Round-by-round notes on a nanobody against a halobacterial output domain

The target was a Halobacterial output domain-containing protein from Natronomonas, and the sequence used may be only one domain of it. The binder was a nanobody, a single antibody domain that reaches its target mainly through three loops, CDR1, CDR2 and CDR3. Every structure and every binding outcome described here was computed, and none was measured. Residues are numbered straight along each chain, not by an antibody scheme.

Target sequence: MFRTEWSSERPPSLAVVEAVATVTDSEPTKLPLLNDAINTDALDTLFVPEADDQLRVSFVYDGLDITVDGEGSVTVSPVE

Starting nanobody: QVQLQESGGGLVQPGGSLRLSCAASGRIPSTNASSWFRQAPGKEREFVAVAVSNSPITFYADSVQGRFTVSRDDAKNTVYLQMNSLKPEDTAVYYCAIYWLDSYYQLRYYWGQGTQVTVSS

In the starting model, all three loops took part, along with one framework residue. From CDR1, Thr31 rested against the target's Asp41 and Thr45. Framework residue Phe47 sat on the target's Asp52 and Leu55. In CDR2, Val50 touched target Leu46 and Leu55, Val52 touched Ala42 and Leu46, Ile57 touched Ile38, and Phe59 covered Gln54, Leu55 and Arg56. The backbone of Asn54, also in CDR2, hydrogen-bonded to target Asn39. In CDR3, the side chain of Tyr99 hydrogen-bonded to the backbone of target Leu46 and lay against Val48, which Leu101 also touched, while Leu107 met Glu50. This design was the first baseline. Each round applied its changes to the baseline of the moment, and a variant replaced it only if it was predicted to bind better.

Round 1 paired two CDR2 changes, p.Val52Phe and p.Phe59Trp. Together they were computed to be unfavorable, and the baseline stayed as it was. Val52 had been a compact side chain against target Ala42 and Leu46, and Phe59 had covered Gln54, Leu55 and Arg56. With the variant, the model no longer settled on a dependable way of docking. Both replacements were larger than the originals, so crowding is a possible reason, though the round could not say which change mattered more.

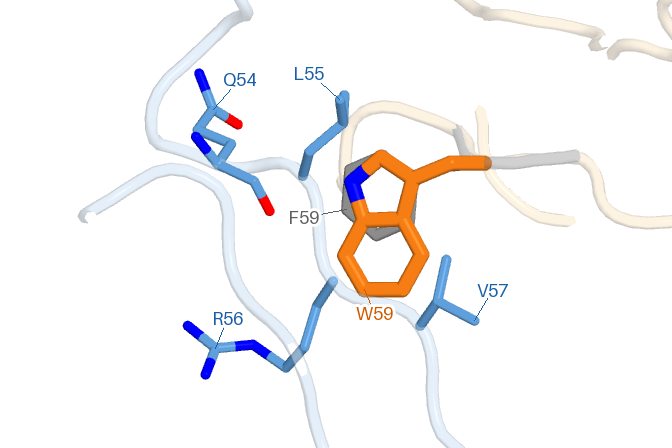
The p.Phe59Trp change laid onto the earlier design's pose, with the old side chain gray, the new one orange and target residues Gln54, Leu55, Arg56 and Val57 blue. Dashes in these pictures mark polar contacts in a single prediction; the text follows the consensus of the predictions, so the two can differ.

Round 2 combined p.Ile57Gly with p.Phe59Trp, both in CDR2. Predicted binding was reduced, and the baseline was kept. Ile57 had made a hydrophobic contact with target Ile38. Glycine has no side chain to offer there, which probably hurt. Tryptophan at 59 was present again, so the blame could not be divided, and the modelled complex was again too uncertain to read new contacts from.

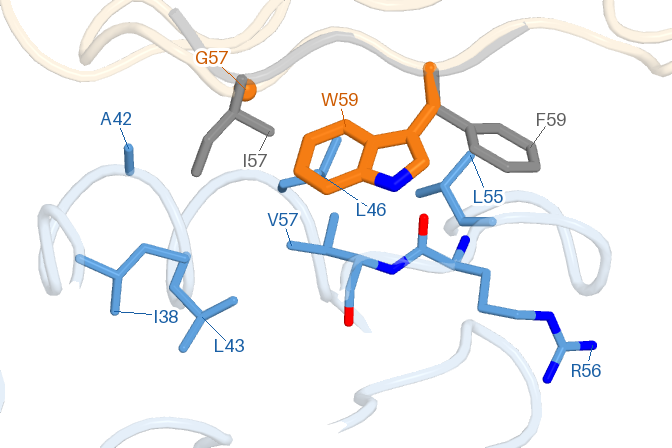
The p.Phe59Trp and p.Ile57Gly changes laid onto the earlier design's pose, with target residues Ile38, Ala42, Leu43, Leu46, Leu55, Arg56 and Val57.

Round 3 brought together p.Ile57Val in CDR2 and p.Tyr99Asp in CDR3. The pair was expected to reduce affinity, so neither was carried forward. Valine is only a little smaller than isoleucine. Aspartate was the more drastic swap: it removed the aromatic ring that had rested on target Val48 and put a negative charge in its place, a likely mismatch with a hydrophobic neighbor. No trustworthy placement emerged for either new residue.

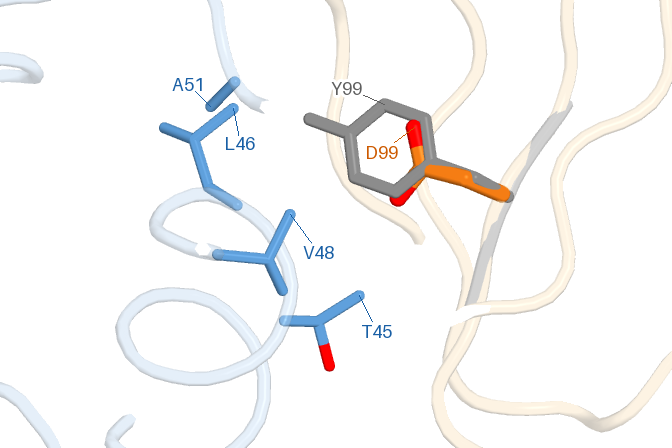
The p.Tyr99Asp change laid onto the earlier design's pose, with target residues Thr45, Leu46, Val48 and Ala51.

Round 4 tested p.Val50Trp in CDR2 with p.Leu101Tyr in CDR3. Their combined effect was computed to be unfavorable, and the baseline did not move. Val50 had been a small hydrophobic contact for target Leu46 and Leu55, and Leu101 had touched Val48. Tryptophan is far bulkier than valine, and may have been too large for the space at position 50. The model gave no firm docking for the pair.

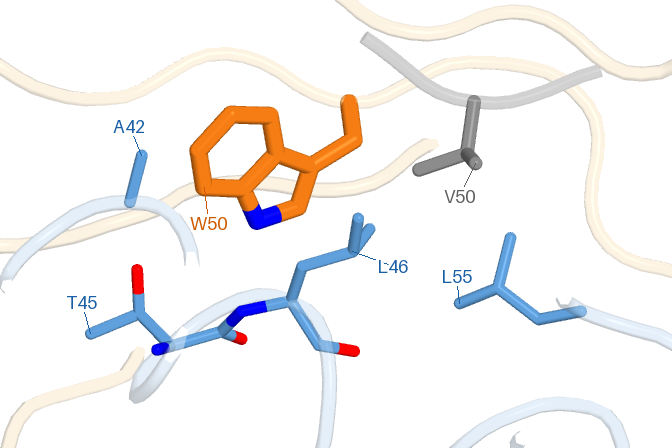
Close-up of the p.Val50Trp change, with target residues Ala42, Thr45, Leu46 and Leu55.

Round 5 placed two tryptophans in CDR3, p.Tyr99Trp and p.Leu101Trp. Predicted binding was again reduced, and the previous design remained the baseline. Tyr99 had supplied both a side-chain hydrogen bond to the backbone of target Leu46 and a contact with Val48, the residue Leu101 also touched. Tryptophan kept the aromatic character at 99, but two such large side chains in one loop were perhaps too much bulk. Their positions against the target could not be modelled with confidence.

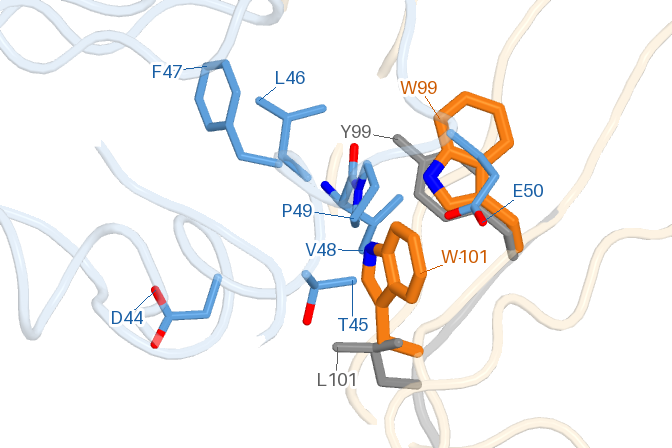
The p.Leu101Trp and p.Tyr99Trp changes laid onto the earlier design's pose, with target residues Asp44, Thr45, Leu46, Phe47, Val48, Pro49 and Glu50.

Round 6 joined p.Phe59Trp in CDR2 to p.Tyr99Val in CDR3. This combination, too, was expected to reduce affinity, and it was set aside. Valine could still have offered a hydrophobic surface to target Val48, but its side chain cannot form hydrogen bonds, so the link from Tyr99 to the backbone of Leu46 could not be replaced in kind. That is a plausible cause, with tryptophan at 59 as a second suspect. The predicted complex was not well defined.

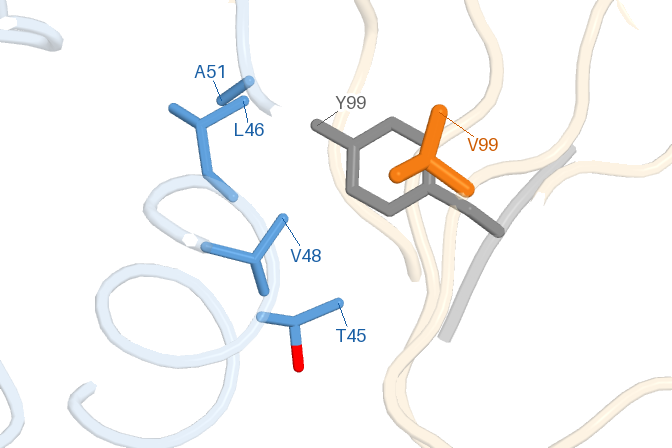
The p.Tyr99Val change laid onto the earlier design's pose, with target residues Thr45, Leu46, Val48 and Ala51.

Round 7 made two CDR3 changes, p.Tyr99Thr and p.Leu107Phe. The result was computed to be unfavorable, leaving the baseline in place. Threonine can form hydrogen bonds, as tyrosine can, but it is much smaller and lacks the ring, so it probably could not cover target Val48 as well. Phenylalanine at 107 replaced a leucine that had rested on Glu50. With no reliable pose, its own contribution stayed unknown.

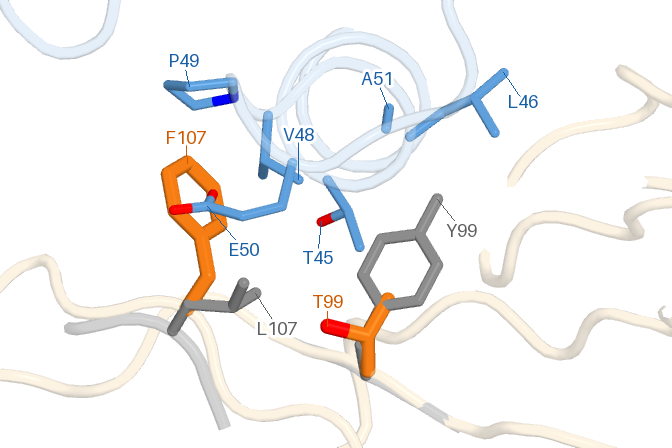
The p.Leu107Phe and p.Tyr99Thr changes laid onto the earlier design's pose, with target residues Thr45, Leu46, Val48, Pro49, Glu50 and Ala51.

Round 8 changed CDR3 at two other places, p.Leu101Arg and p.Tyr105Phe. Predicted binding was improved, and this variant became the baseline. Leu101 had touched only target Val48. Arg101 reached lightly toward Ser7, Ser8, Asp44, Phe47 and Val48, and its positive charge may have suited the negative Asp44. Residue 105 had no steady contact before or after. Nearby, Tyr99 gained contact with Leu46, Leu107 with Val48 and Val52 with Thr45, while Val52 let go of Leu46, and Phe47 and Val50 let go of Leu55. The arginine is the likelier contributor, but the two changes were not separated.

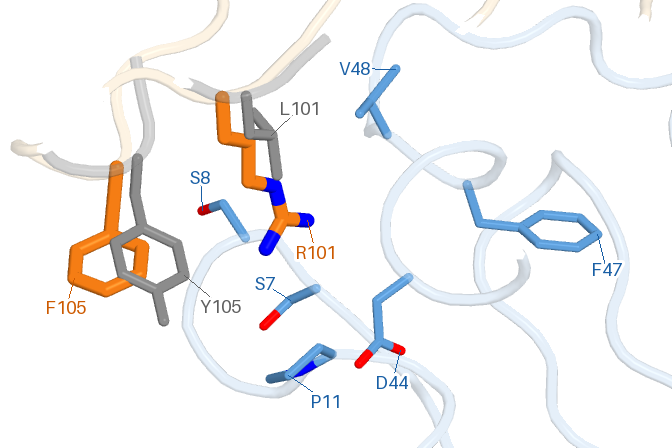
Close-up of the p.Leu101Arg and p.Tyr105Phe changes, with target residues Ser7, Ser8, Pro11, Asp44, Phe47 and Val48.

Round 9 tried p.Phe59Leu in CDR2 with p.Leu107Arg in CDR3. Predicted binding was greatly reduced, and the new baseline stood. Leu107 now rested on both Val48 and Glu50 of the target. Arginine might have been expected to welcome Glu50's negative charge, but it is a poor match for hydrophobic Val48, which may have counted for more. Leucine at 59 was also smaller than the phenylalanine it replaced. The model found no convincing arrangement.

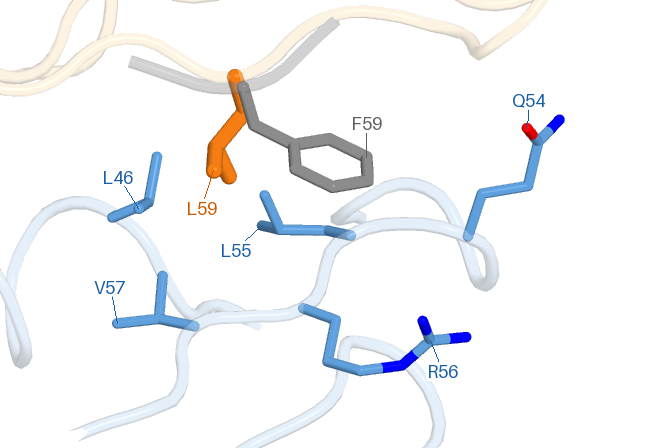
The p.Phe59Leu change laid onto the earlier design's pose, with target residues Leu46, Gln54, Leu55, Arg56 and Val57.

Round 10 introduced two positive charges, p.Phe59Arg in CDR2 and p.Tyr99Lys in CDR3. The pair was computed to be strongly unfavorable and was dropped. Phe59 had lain over target Gln54, Leu55 and Arg56, so an arginine there would face a residue of like charge, a probable source of repulsion. Lysine at 99 gave up the aromatic ring that had rested on Leu46 and Val48. Neither new side chain could be placed reliably.

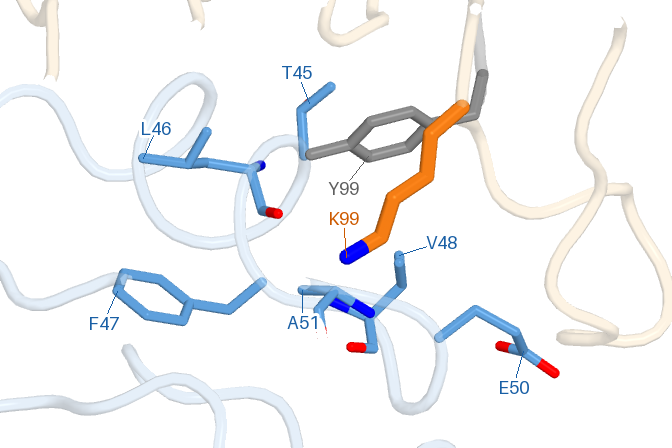
The p.Tyr99Lys change laid onto the earlier design's pose, with target residues Thr45, Leu46, Phe47, Val48, Glu50 and Ala51.

Round 11 paired p.Phe59Ser with p.Tyr99Asp. A large loss of affinity was expected, and the baseline was unchanged. Both changes swapped an aromatic side chain for a small polar or charged one. That probably stripped hydrophobic cover from target Leu55 on one side and from Leu46 and Val48 on the other. Aspartate at 99 had now appeared with two different partners, each time with reduced predicted binding, but never alone.

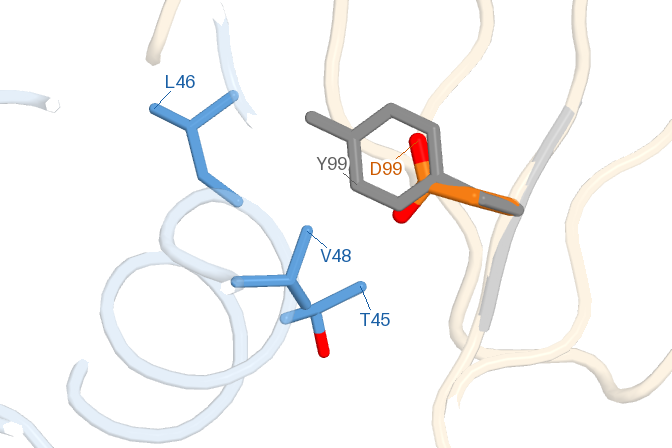
The p.Tyr99Asp change laid onto the earlier design's pose, with target residues Thr45, Leu46 and Val48.

Round 12 stayed within CDR2, with p.Ser55Tyr and p.Phe59Trp. Predicted binding fell sharply, so the changes were not kept. Ser55 had only brushed target Asn39 and Ala42, and tyrosine is much larger, so it may have pushed against a place that had tolerated only a small residue. Tryptophan at 59 had by now been tried with several partners and never with a predicted gain. Once more, no dependable contacts could be read.

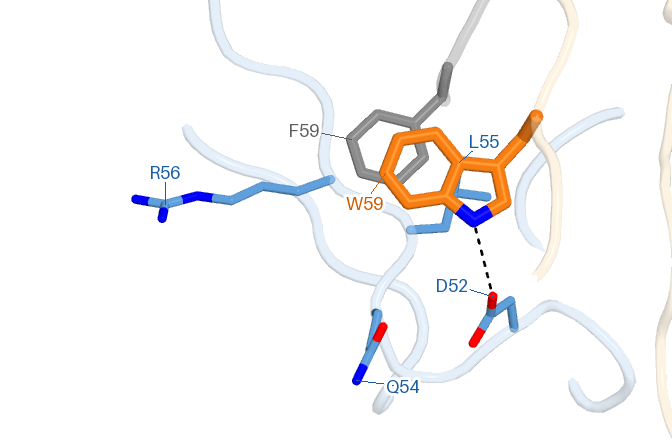
Close-up of the p.Phe59Trp change, with target residues Asp52, Gln54, Leu55 and Arg56.

Round 13 combined p.Asn32Phe in CDR1 with p.Leu107Ile in CDR3. The pair was computed to be favorable and became the baseline. The contacts at the changed positions hardly explain it: residue 32 touched target Thr45 only lightly both before and after, and residue 107 kept its hold on Val48 and Glu50, as might be expected of two similar hydrophobic side chains. Elsewhere, framework Phe47 gained Gln54 and Leu55, and Val52 regained Leu46. Which change brought this about was not resolved.

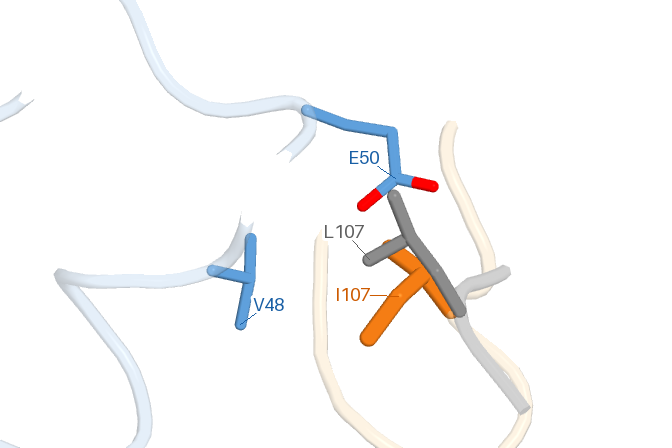
Close-up of the p.Leu107Ile change, with target residues Val48 and Glu50.

Round 14 altered two CDR2 residues, p.Val52Gln and p.Asn54Leu. Together they were expected to reduce affinity severely, and the baseline was retained. Val52 had been resting on target Ala42, Thr45 and Leu46. Glutamine is polar and longer, so it was probably a poor substitute against Ala42 and Leu46. Asn54 had bonded to target Asn39 through its backbone, which leucine also has, so losing the asparagine side chain did not by itself account for the result. The docking became unreliable.

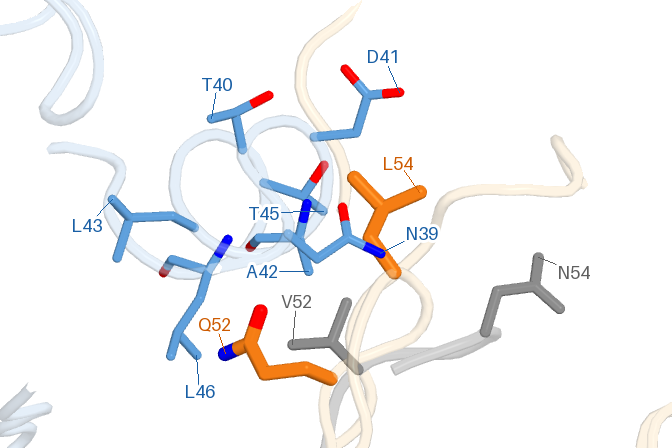
The p.Val52Gln and p.Asn54Leu changes laid onto the earlier design's pose, with target residues Asn39, Thr40, Asp41, Ala42, Leu43, Thr45 and Leu46.

Round 15 made the CDR3 changes p.Tyr99His and p.Tyr109Lys. Predicted binding was reduced, and neither was adopted. This time the contacts could be read. His99 still formed a side-chain hydrogen bond, but to the backbone of target Thr45 instead of Leu46, and it kept Val48 while losing Leu46 and Ala51. Histidine's smaller ring probably covered less surface. Lys109 lost the steady contact Tyr109 had made with Glu50, despite its opposite charge, and Val52 came away from Thr45.

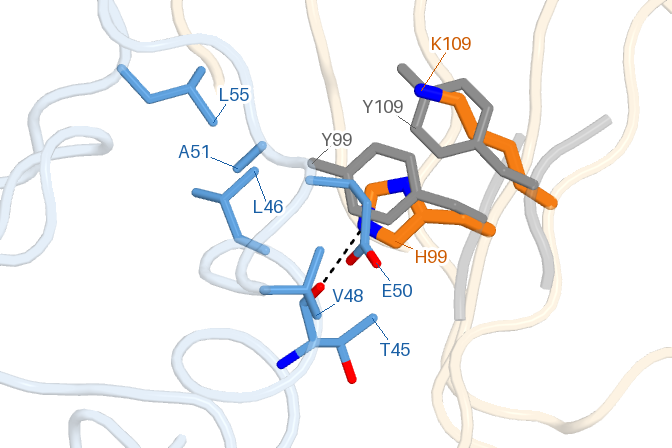
Close-up of the p.Tyr99His and p.Tyr109Lys changes, with target residues Thr45, Leu46, Val48, Glu50, Ala51 and Leu55.

Round 16 put together p.Phe59Ile in CDR2 and p.Arg108His in CDR3. Predicted binding was improved, and the variant became the baseline. On contacts alone this was surprising. Phe59 had covered target Gln54, Leu55 and Arg56, whereas Ile59 held only Leu55, a fitting hydrophobic partner. Residue 108 had no steady contact in either version, and framework Phe47 lost Gln54. The contacts do not explain the gain, and it cannot be assigned to either change.

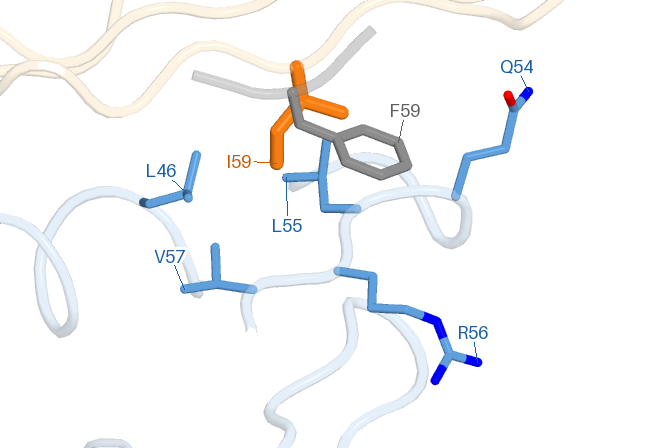
Close-up of the p.Phe59Ile change, with target residues Leu46, Gln54, Leu55, Arg56 and Val57.

Round 17 returned two CDR3 positions to leucine, p.Arg101Leu and p.Ile107Leu. The reversal was computed to be unfavorable, and the baseline kept both earlier residues. By then Arg101 was well engaged: its side chain hydrogen-bonded to the backbone of target Ser7, Ser8, Asp44 and Phe47 and lay against Ser8, Pro11 and Val48. Leucine cannot form side-chain hydrogen bonds and kept only Val48, the likeliest reason for the loss. Residue 107 held Val48 and Glu50 either way. Contacts from Tyr99 to Ala51, Phe105 to Glu9 and Tyr109 to Glu50 also disappeared.

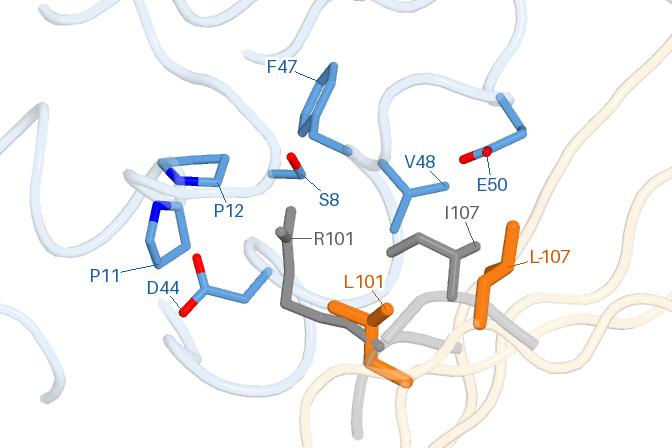
Close-up of the p.Arg101Leu and p.Ile107Leu changes, with target residues Ser8, Pro11, Pro12, Asp44, Phe47, Val48 and Glu50.

Round 18 matched p.Phe32Met in CDR1 with p.Ile107Gly in CDR3. Predicted binding was reduced by a wide margin, and the baseline was left alone. Ile107 had rested on target Val48 and Glu50, and glycine has no side chain with which to do so, a probable cause of much of the damage. Residue 32 had only grazed Thr45, so the effect of methionine was harder to judge. The model lost a confident docking altogether.

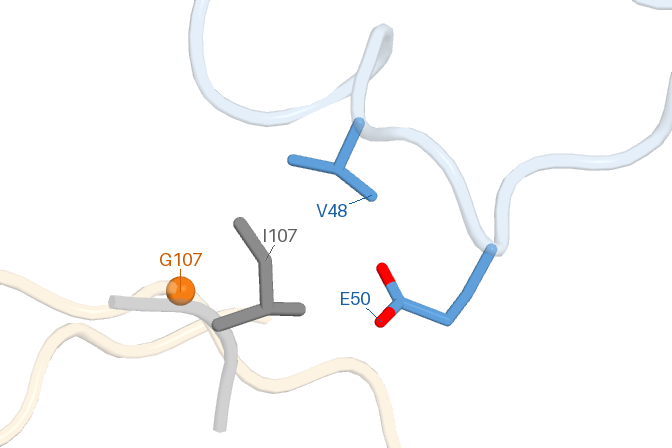
Close-up of the p.Ile107Gly change, with target residues Val48 and Glu50.

The best design overall was therefore the variant from round 16. It carried p.Asn32Phe, p.Phe59Ile, p.Leu101Arg, p.Tyr105Phe, p.Leu107Ile and p.Arg108His, and its predicted binding was far better than that of the starting nanobody.

Final nanobody: QVQLQESGGGLVQPGGSLRLSCAASGRIPSTFASSWFRQAPGKEREFVAVAVSNSPITIYADSVQGRFTVSRDDAKNTVYLQMNSLKPEDTAVYYCAIYWRDSYFQIHYYWGQGTQVTVSS

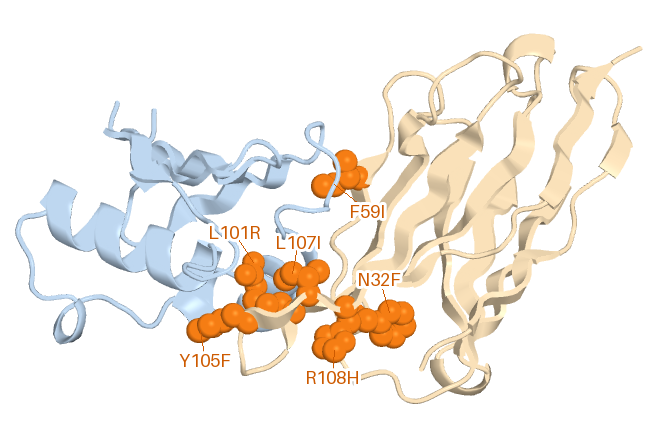
The whole final complex, with the target pale blue, the binder pale orange and the side chains that differ from the start shown as orange spheres.

Taken together, the predictions favored a binder whose CDR3 grips the target's stretch from Asp44 to Ala51 while CDR2 lies on Ala42, Leu46 and Leu55. Position 99 appeared to need tyrosine, which combines an aromatic surface for Leu46, Val48 and Ala51 with a side-chain hydrogen bond to the backbone of Leu46. Aspartate, lysine, threonine, valine, tryptophan and histidine all came with reduced predicted binding, though always beside another change. At 101, the predictions favored arginine, which can bond to exposed backbone and sits near Asp44. Leucine, tyrosine and tryptophan fared worse in the combinations tried.

Position 107 called for a medium-sized hydrophobic residue against Val48 and Glu50. Isoleucine was in the best design and leucine kept the same contacts, while arginine, glycine and phenylalanine appeared only in weaker variants. Tyrosine at 109 seemed worth keeping for Glu50.

In CDR2, compact hydrophobic residues looked best at 50 and 52, where tryptophan at the first and phenylalanine or glutamine at the second accompanied losses. Isoleucine at 57 was better left alone, as was the small serine at 55. Position 59 was less clear. Isoleucine accompanied a gain, while tryptophan, leucine, arginine and serine accompanied losses, and leucine's similarity to isoleucine warns that its partner, arginine at 107, may have been to blame. The gains linked to positions 32, 105 and 108 remain unassigned. For a new binder to this surface, the predictions favor keeping the tyrosine and arginine anchors in CDR3, keeping CDR2 compact and hydrophobic, and avoiding extra bulk or charge where the target offers Leu46, Val48 and Leu55.